The target is a bacteriocin of the lactococcin 972 family, from Bacillales. The site is a face of β-strands and neighbouring loops that mixes acidic side chains with aromatic and aliphatic ones.

Target sequence: MFKFKTIAAGVLALGLLASNSTAFAYSSSGQTFTKSWEKSSTGTNWVINYGFNDLFINEDYTHTKHMTRSHIAQVVNGNGSHADSDKAGNWAGIEVTHKGSTIYYYIK

The binder is a 116-residue nanobody that starts as: QLQLVESGGGLVQAGGSMRLSCAASGSIIGKSMGWHRQAPGKQRELVAAILGGKTYYDDSVKGRFTISRDNTKNTVYLQMNSLKVEDTAVYYCARLLLVGLGRLYWGQGTQVTVSS

This is the structural model for those sequences.
Amino acid sequence: MFKFKTIAAGVLALGLLASNSTAFAYSSSGQTFTKSWEKSSTGTNWVINYGFNDLFINEDYTHTKHMTRSHIAQVVNGNGSHADSDKAGNWAGIEVTHKGSTIYYYIK
Amino acid sequence: QLQLVESGGGLVQAGGSMRLSCAASGSIIGKSMGWHRQAPGKQRELVAAILGGKTYYDDSVKGRFTISRDNTKNTVYLQMNSLKVEDTAVYYCARLLLVGLGRLYWGQGTQVTVSS
Repeated sequence: MFKFKTIAAGVLALGLLASNSTAFAYSSSGQTFTKSWEKSSTGTNWVINYGFNDLFINEDYTHTKHMTRSHIAQVVNGNGSHADSDKAGNWAGIEVTHKGSTIYYYIK
Repeated sequence: QLQLVESGGGLVQAGGSMRLSCAASGSIIGKSMGWHRQAPGKQRELVAAILGGKTYYDDSVKGRFTISRDNTKNTVYLQMNSLKVEDTAVYYCARLLLVGLGRLYWGQGTQVTVSS
């Protein structure tokens, strides 16, 4: 249902209904997994915080909040895809034992 | 939003055992969960944590305390054995979010008092 971008250039959409929800994807490119780090990004009504935590268990995580919609915080790492969802105005958060060299983080 | 309610505290004699429970209002799968404590006159400190099958313990409790969880009951436990007077504190269940995010969810706490 969710798409990273909805692209309709040169395509008549009579037989295709795209979701109006937008997914945003981020990666661990340029980061190491030896010391905790976090990055943040925002849109009009939402925020994503994502990173790596080494305080006690090495973990990859995504935490999201969307003020007007239900939303999904998702992490994809070497252990697969894992997600948490919540209602508008609430934080969703997922933490996964770290595995892999490139980790992907989504708000959907 | 996940709600956390601690129970199981009380008065126990040194050397005794006690199990704390933390009931969550929803799924705890994929969520870092932990126990903190705050002794009189001291700062709150992390005691134990669990994510998936991985656990952490503060050195002061290793070998005596065991953290576990039951995903079907959305409950986290802290089994405390060989209790010492120094373990006296209010114990808090929490979601363990990364430092600097300010998104910790705490229960109200449960008092554990260990008498000599």

Residues are numbered sequentially along each chain, not by an antibody scheme. Every structure and outcome here comes from computation, and none has been measured. Each variant is compared with the baseline, the best design up to that point.

In CDR3, the binder's Leu98 only grazes the target's Asn53. What happens when L98G removes its side chain? Predicted affinity increases, and this variant becomes the baseline. Gly98 lies lightly against target Asn53, Tyr61 and His63, while its neighbour Val99 gains packing against Tyr61. A small, flexible residue probably lets the loop settle better.

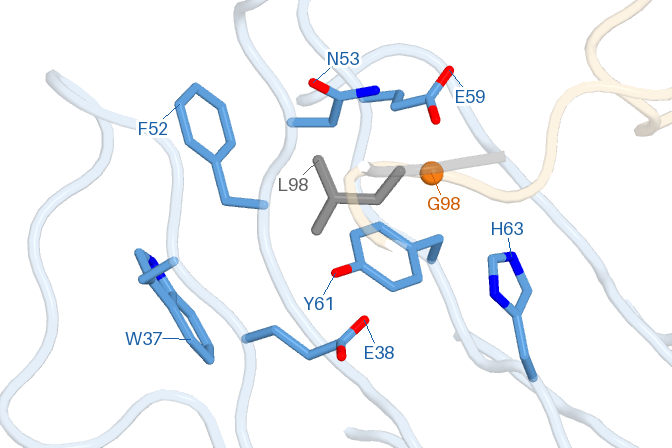
L98G near target Asn53, Tyr61 and His63, with the old side chain gray, the new one orange and target residues blue. These views use one predicted model apiece and draw its polar contacts as dashes; a bond that most other predictions lack is treated as absent in the text.

The binder's Arg103 forms a salt bridge with target Glu38, rests against Asn49 and Trp91, and hydrogen-bonds to His63. What if R103P replaces it while G98L restores the leucine? The calculation strongly disfavors the pair and finds no reliable binding arrangement. Proline cannot supply arginine's charge and also constrains the backbone, though either mutation may contribute.

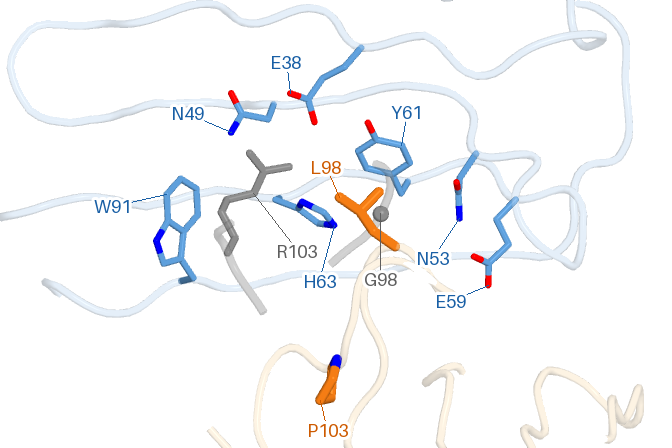
G98L and R103P, with target Glu38, Asn49, His63 and Trp91.

Leu51, in CDR2, nestles among target Ile57, Glu59, Glu95 and Val96. How does the larger hydrophobic group of L51W fare? This variant is predicted to bind far more weakly, and the model cannot place it with confidence. A space that fits leucine is probably too tight for a rigid indole.

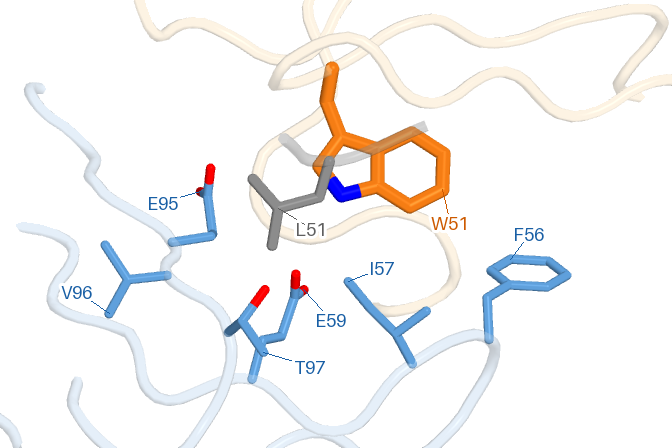
L51W among target Ile57, Glu59, Glu95 and Val96.

Gly30 in CDR1 shares a backbone-to-backbone hydrogen bond with target Glu95, and Ile50 in CDR2 just reaches target Ile57. What do G30R and I50W do together? Predicted affinity decreases. Arg30 leans on target His82, Trp50 finds no lasting partner, and the binder shifts. Its Leu51 trades target Glu59 and Glu95 for Phe56, its Ser32 loses packing against Glu95, and its Gly52 gains a backbone hydrogen bond to Thr97. The new contacts apparently do not repay the lost ones.

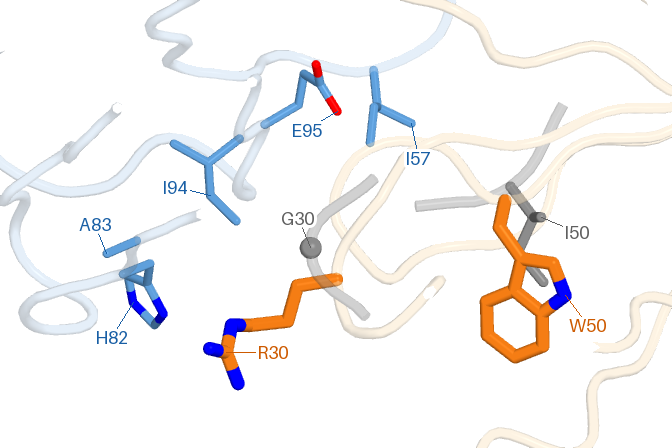
G30R and I50W, with target Ile57, His82 and Glu95.

Does the answer differ with smaller replacements at those positions, G30A and I50L? By the model, this variant is also less likely to bind than the baseline. Ala30 brushes target Ile94 and Glu95, Leu50 holds no stable contact, and the binder shifts again, loosening the same Ser32 and Leu51 packing. Ile50 may help position CDR2, but neither variant separates its role from that of position 30.

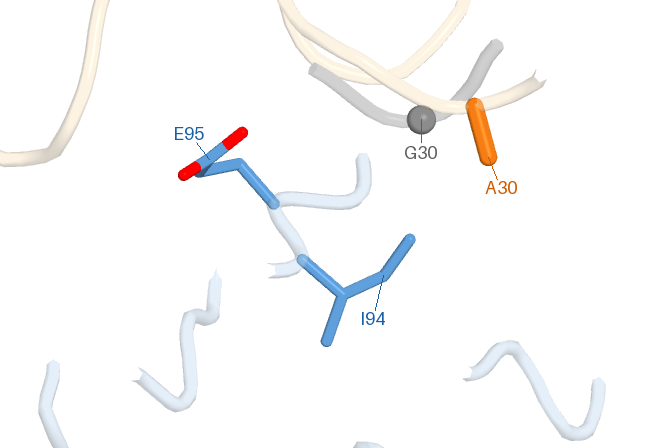
G30A beside target Ile94 and Glu95.

Back in CDR3, Val99 sits against target Ser36, Asn53 and Tyr61. What does another glycine, V99G, bring? The calculation disfavors it. Gly99 keeps no consistent contact, binder Ser32 loses its packing against target Glu95, and binder Arg103 loses its hydrogen bond to His63. Valine's side chain seems to help seat the loop.

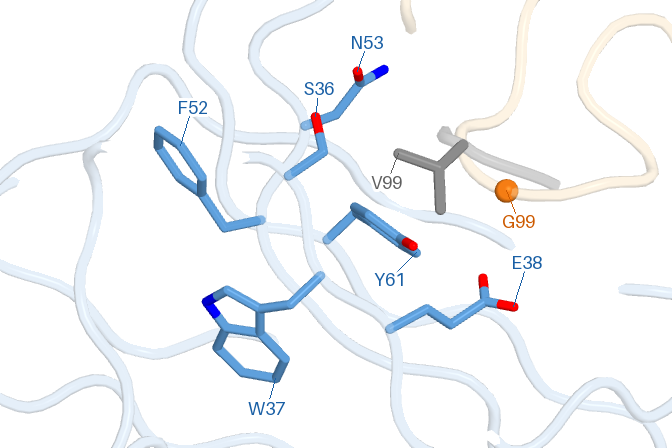
V99G, with target Ser36, Asn53 and Tyr61.

What about V99T, which keeps that valine's branched shape but swaps a methyl for a hydroxyl? The variant is predicted to bind more weakly. Thr99 only skims target Glu38 and Tyr61, and the same Ser32 and Arg103 contacts disappear. This suggests that nonpolar surface matters here as well as shape.

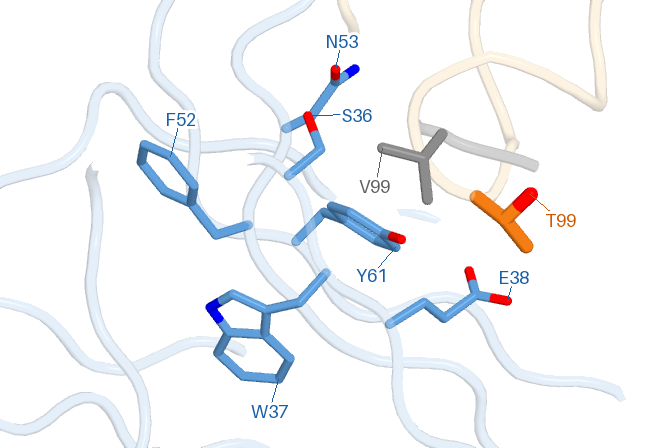
V99T, with target Ser36, Glu38, Asn53 and Tyr61.

Ser32 in CDR1 hydrogen-bonds to target Glu59 and meets Glu95 through both packing and a backbone hydrogen bond. What follows when S32Y puts the hydroxyl on an aromatic ring? Predicted affinity decreases sharply, and no dependable complex emerges. Tyrosine is probably too long and bulky for serine's close approach to the two glutamates.

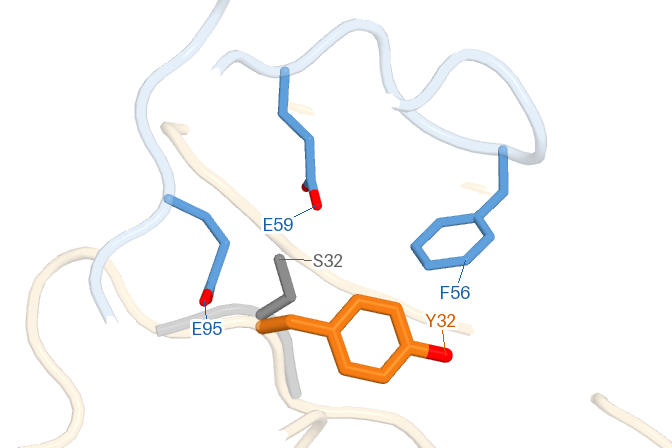
S32Y laid onto the earlier design's pose, near target Phe56, Glu59 and Glu95.

Leu97 in CDR3 rests on target His63. Does the conservative mutation L97M make a difference? The variant is predicted to bind more tightly, so Met97 joins the baseline. It rests on the same histidine, while binder Ser32 loses its packing against target Glu95. An unbranched chain may fit the ring better, but the contacts alone do not explain the gain.

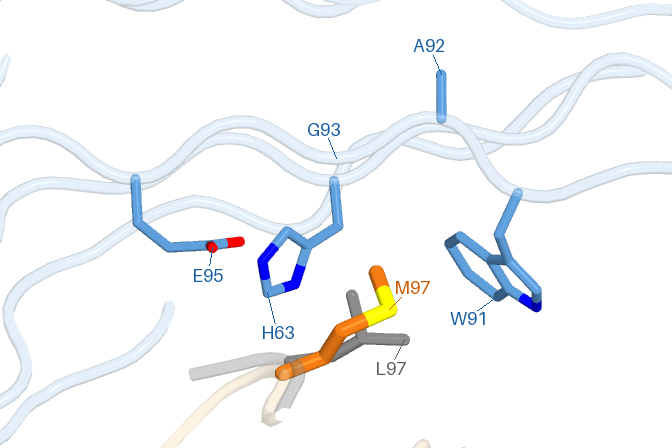
L97M, with target His63, Trp91 and Glu95.

The binder's Arg95, in CDR3, makes a salt bridge with the target's Glu95 and a hydrogen bond to the backbone of Gly93. How does R95G compare? The model makes binding much less likely and gives no trustworthy placement. Glycine can replace neither interaction, which points to the arginine as an anchor.

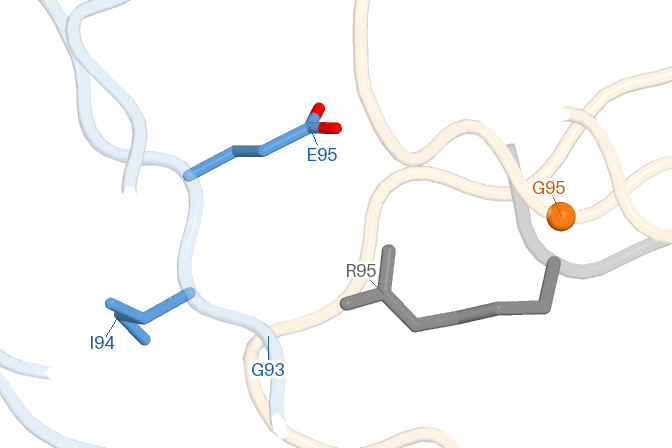
R95G opposite target Gly93, Ile94 and Glu95.

Lys31 in CDR1 pairs its charge with target Asp84, while binder Gly98 has only glancing contacts with Asn53, Tyr61 and His63. What if both become asparagine, through K31N and G98N? The combination is strongly disfavored by the calculation, and its position on the target is uncertain. Losing the salt bridge, crowding the CDR3 loop, or both could be responsible.

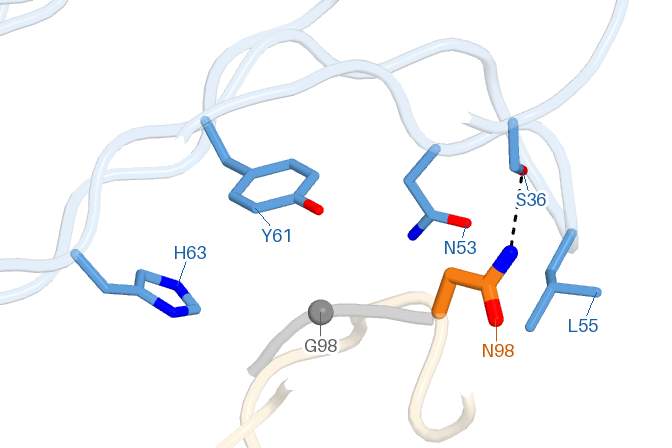
G98N, with target Asn53, Tyr61 and His63.

Consider again the binder's Arg95, held by target Glu95 and Gly93. What does R95L do, keeping some bulk without the charge? Binding is predicted to be far weaker, with no convincing docked structure. Since leucine and glycine fare alike, the position seems to need arginine's reach, charge and hydrogen bonding.

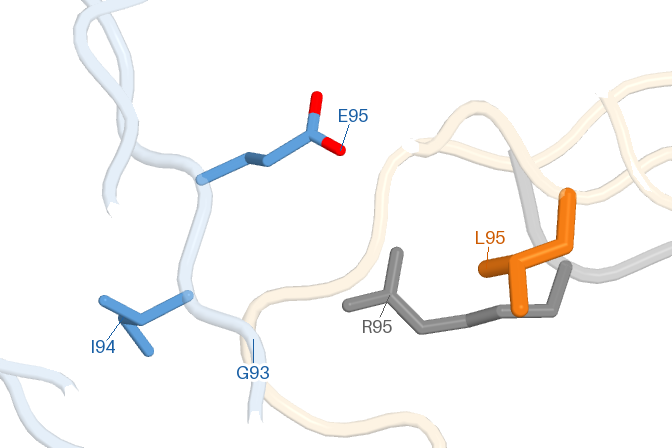
R95L opposite target Gly93, Ile94 and Glu95.

Binder Arg103 touches target Asn49, His63 and Trp91 besides pairing with Glu38. How does an aromatic residue, R103Y, suit that company? Predicted affinity decreases. Tyr103 makes no persistent contact with the target, so the attraction to Glu38 is probably what holds this position at the interface.

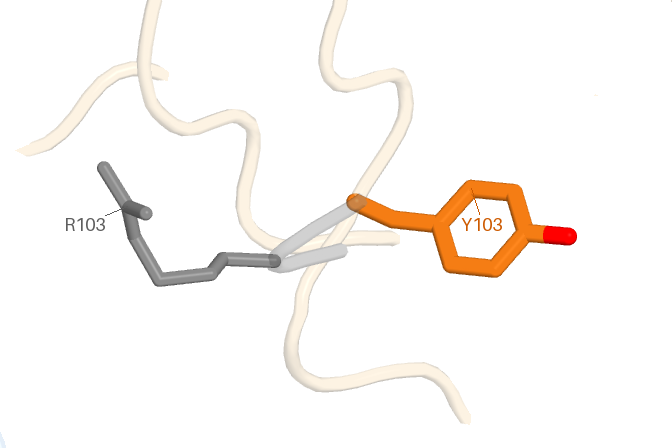
R103Y with the old binder laid onto the new pose and no target residue close enough to draw.

The binder's Tyr56, in CDR2, lies against the target's Phe56. Does removing its hydroxyl with Y56F matter? Predicted affinity is essentially unchanged, and the baseline keeps tyrosine. The new ring meets the same target residue, suggesting that the hydroxyl adds little.

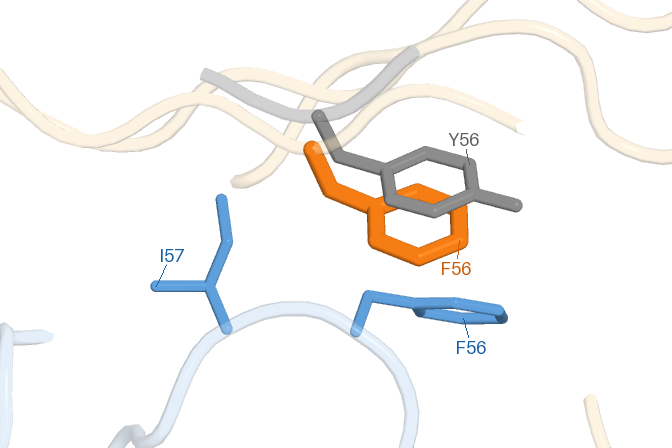
Binder mutation Y56F beside target Phe56 and Ile57.

In this baseline, binder Gly30 has its backbone bond to target Glu95, and binder Val99 packs against Ser36. What comes of G30H with V99S? The calculation rates the variant about level with the baseline, and neither mutation is kept. His30 preserves the backbone bond, hydrogen-bonds to target His82, and packs against His82 and Ile94. Ser99 makes only faint contacts, while binder Ser32 exchanges its hydrogen bond to Glu59 for packing against Glu95. A gain at position 30 may offset a loss at 99.

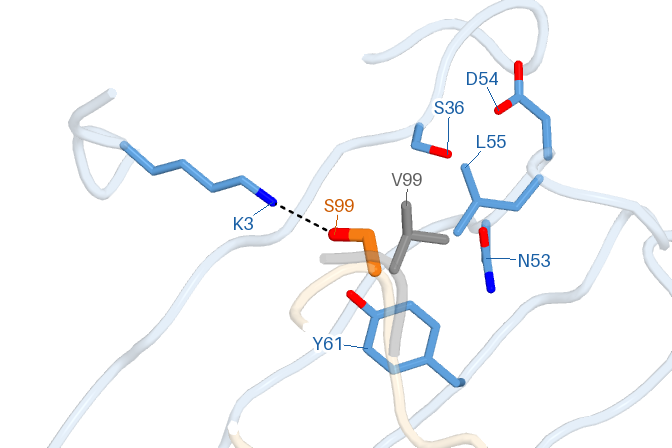
V99S, with target Ser36, Asn53, Leu55 and Tyr61.

Leu96 in CDR3 contacts target Phe56. What if L96R introduces a charge there while G30N replaces the glycine bonded to target Glu95? The calculation favors this variant, and both mutations enter the baseline. Arg96 forms a salt bridge with target Glu59 and a hydrogen bond to the backbone of Leu55. Asn30 retains the backbone bond and adds packing against target His82, Ile94 and Val96. Binder Ala49 and Arg103 lose their packing against Phe56 and Trp91, respectively. Another positive charge plausibly suits this acidic surface, but neither mutation can take the credit alone.

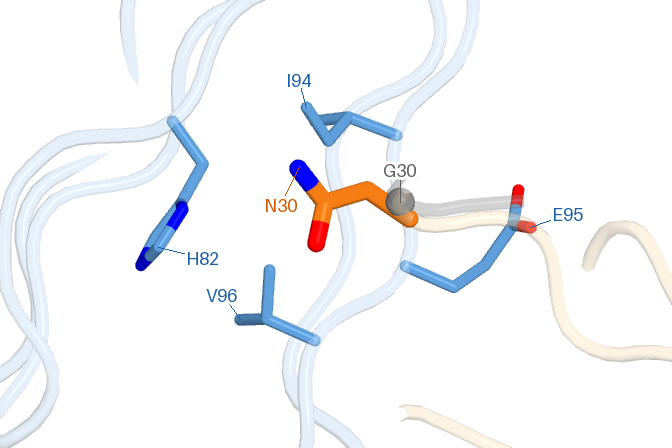
G30N, with target His82, Ile94, Glu95 and Val96.

Binder Val99 now lies against target Ser36, Trp37 and Tyr61, whereas Gly102, also in CDR3, has no regular partner. Where do V99L and G102D lead? The variant is predicted to bind more tightly and becomes the baseline. Leu99 spreads across target Ser36, Trp37, Glu38 and Asn53, while Asp102 still makes no sustained contact. Leucine's longer reach is a likely explanation, although aspartate could affect the loop's shape.

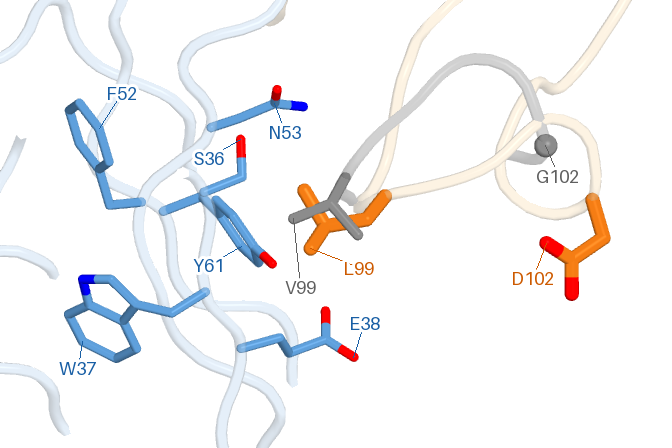
V99L and G102D, with target Ser36, Trp37, Glu38 and Asn53.

In this altered loop, binder Gly98 makes a backbone hydrogen bond to target Asn53. How does G98L behave in that setting? By the model, it is less likely to bind. Leu98 makes a backbone hydrogen bond to target His63 instead and packs against His63 and Trp91. Elsewhere, the binder's Asn30, Ser32 and Lys54 lose contacts with the target's Val96, Glu59 and Thr97, respectively. Accommodating leucine appears to cost the other loops more than it gains locally.

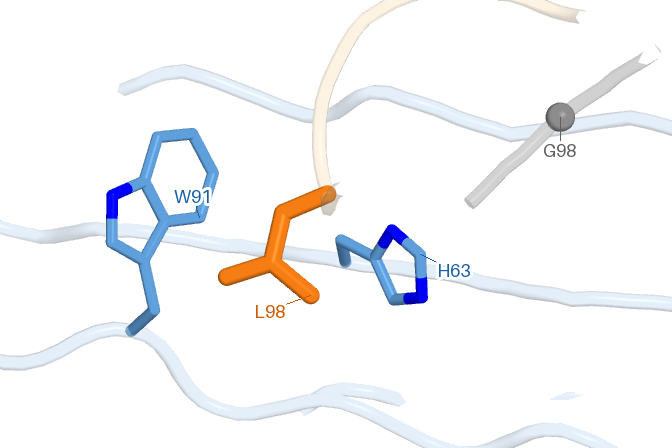
G98L with the old binder laid onto the new pose, beside target His63 and Trp91.

The best design overall carries G30N, L96R, L97M, L98G, V99L and G102D, and it is predicted to bind far more tightly than the start, with a confidently modelled interface.

Its sequence is: QLQLVESGGGLVQAGGSMRLSCAASGSIINKSMGWHRQAPGKQRELVAAILGGKTYYDDSVKGRFTISRDNTKNTVYLQMNSLKVEDTAVYYCARRMGLGLDRLYWGQGTQVTVSS

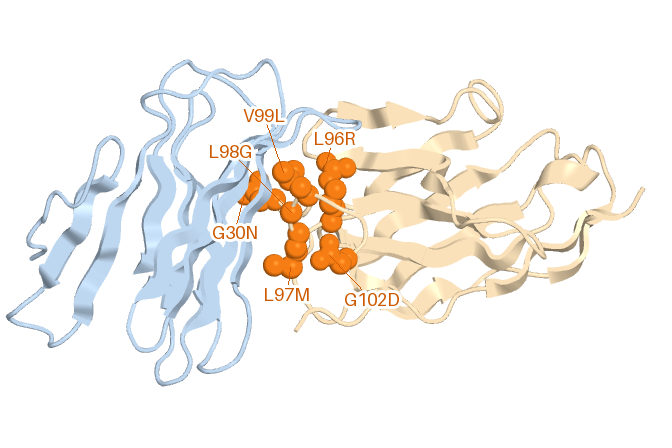
The whole final complex, with the target pale blue, the binder pale orange and side chains that differ from the start as orange spheres.

What, then, does this target want? The predictions favor positive binder side chains facing its acidic ones: Arg95 at Glu95, Arg103 at Glu38, Lys31 at Asp84 and Arg96 at Glu59. Single mutations support the first two, while the other two change only alongside another mutation. The predictions also favor a small hydrogen-bonding serine at binder position 32, glycine at 98, medium-sized nonpolar side chains at 51, 97 and 99, and either tyrosine or phenylalanine at 56 against the target's Phe56. Position 30 can carry asparagine or histidine, both of which preserve the backbone bond to target Glu95.

They disfavor removing the salt bridges, placing large rings at 32 or 51, putting leucine at 98, and reducing the nonpolar surface at 99. Replacing Ile50 also calls for caution, since both variants that do so shift the modelled binder on its target.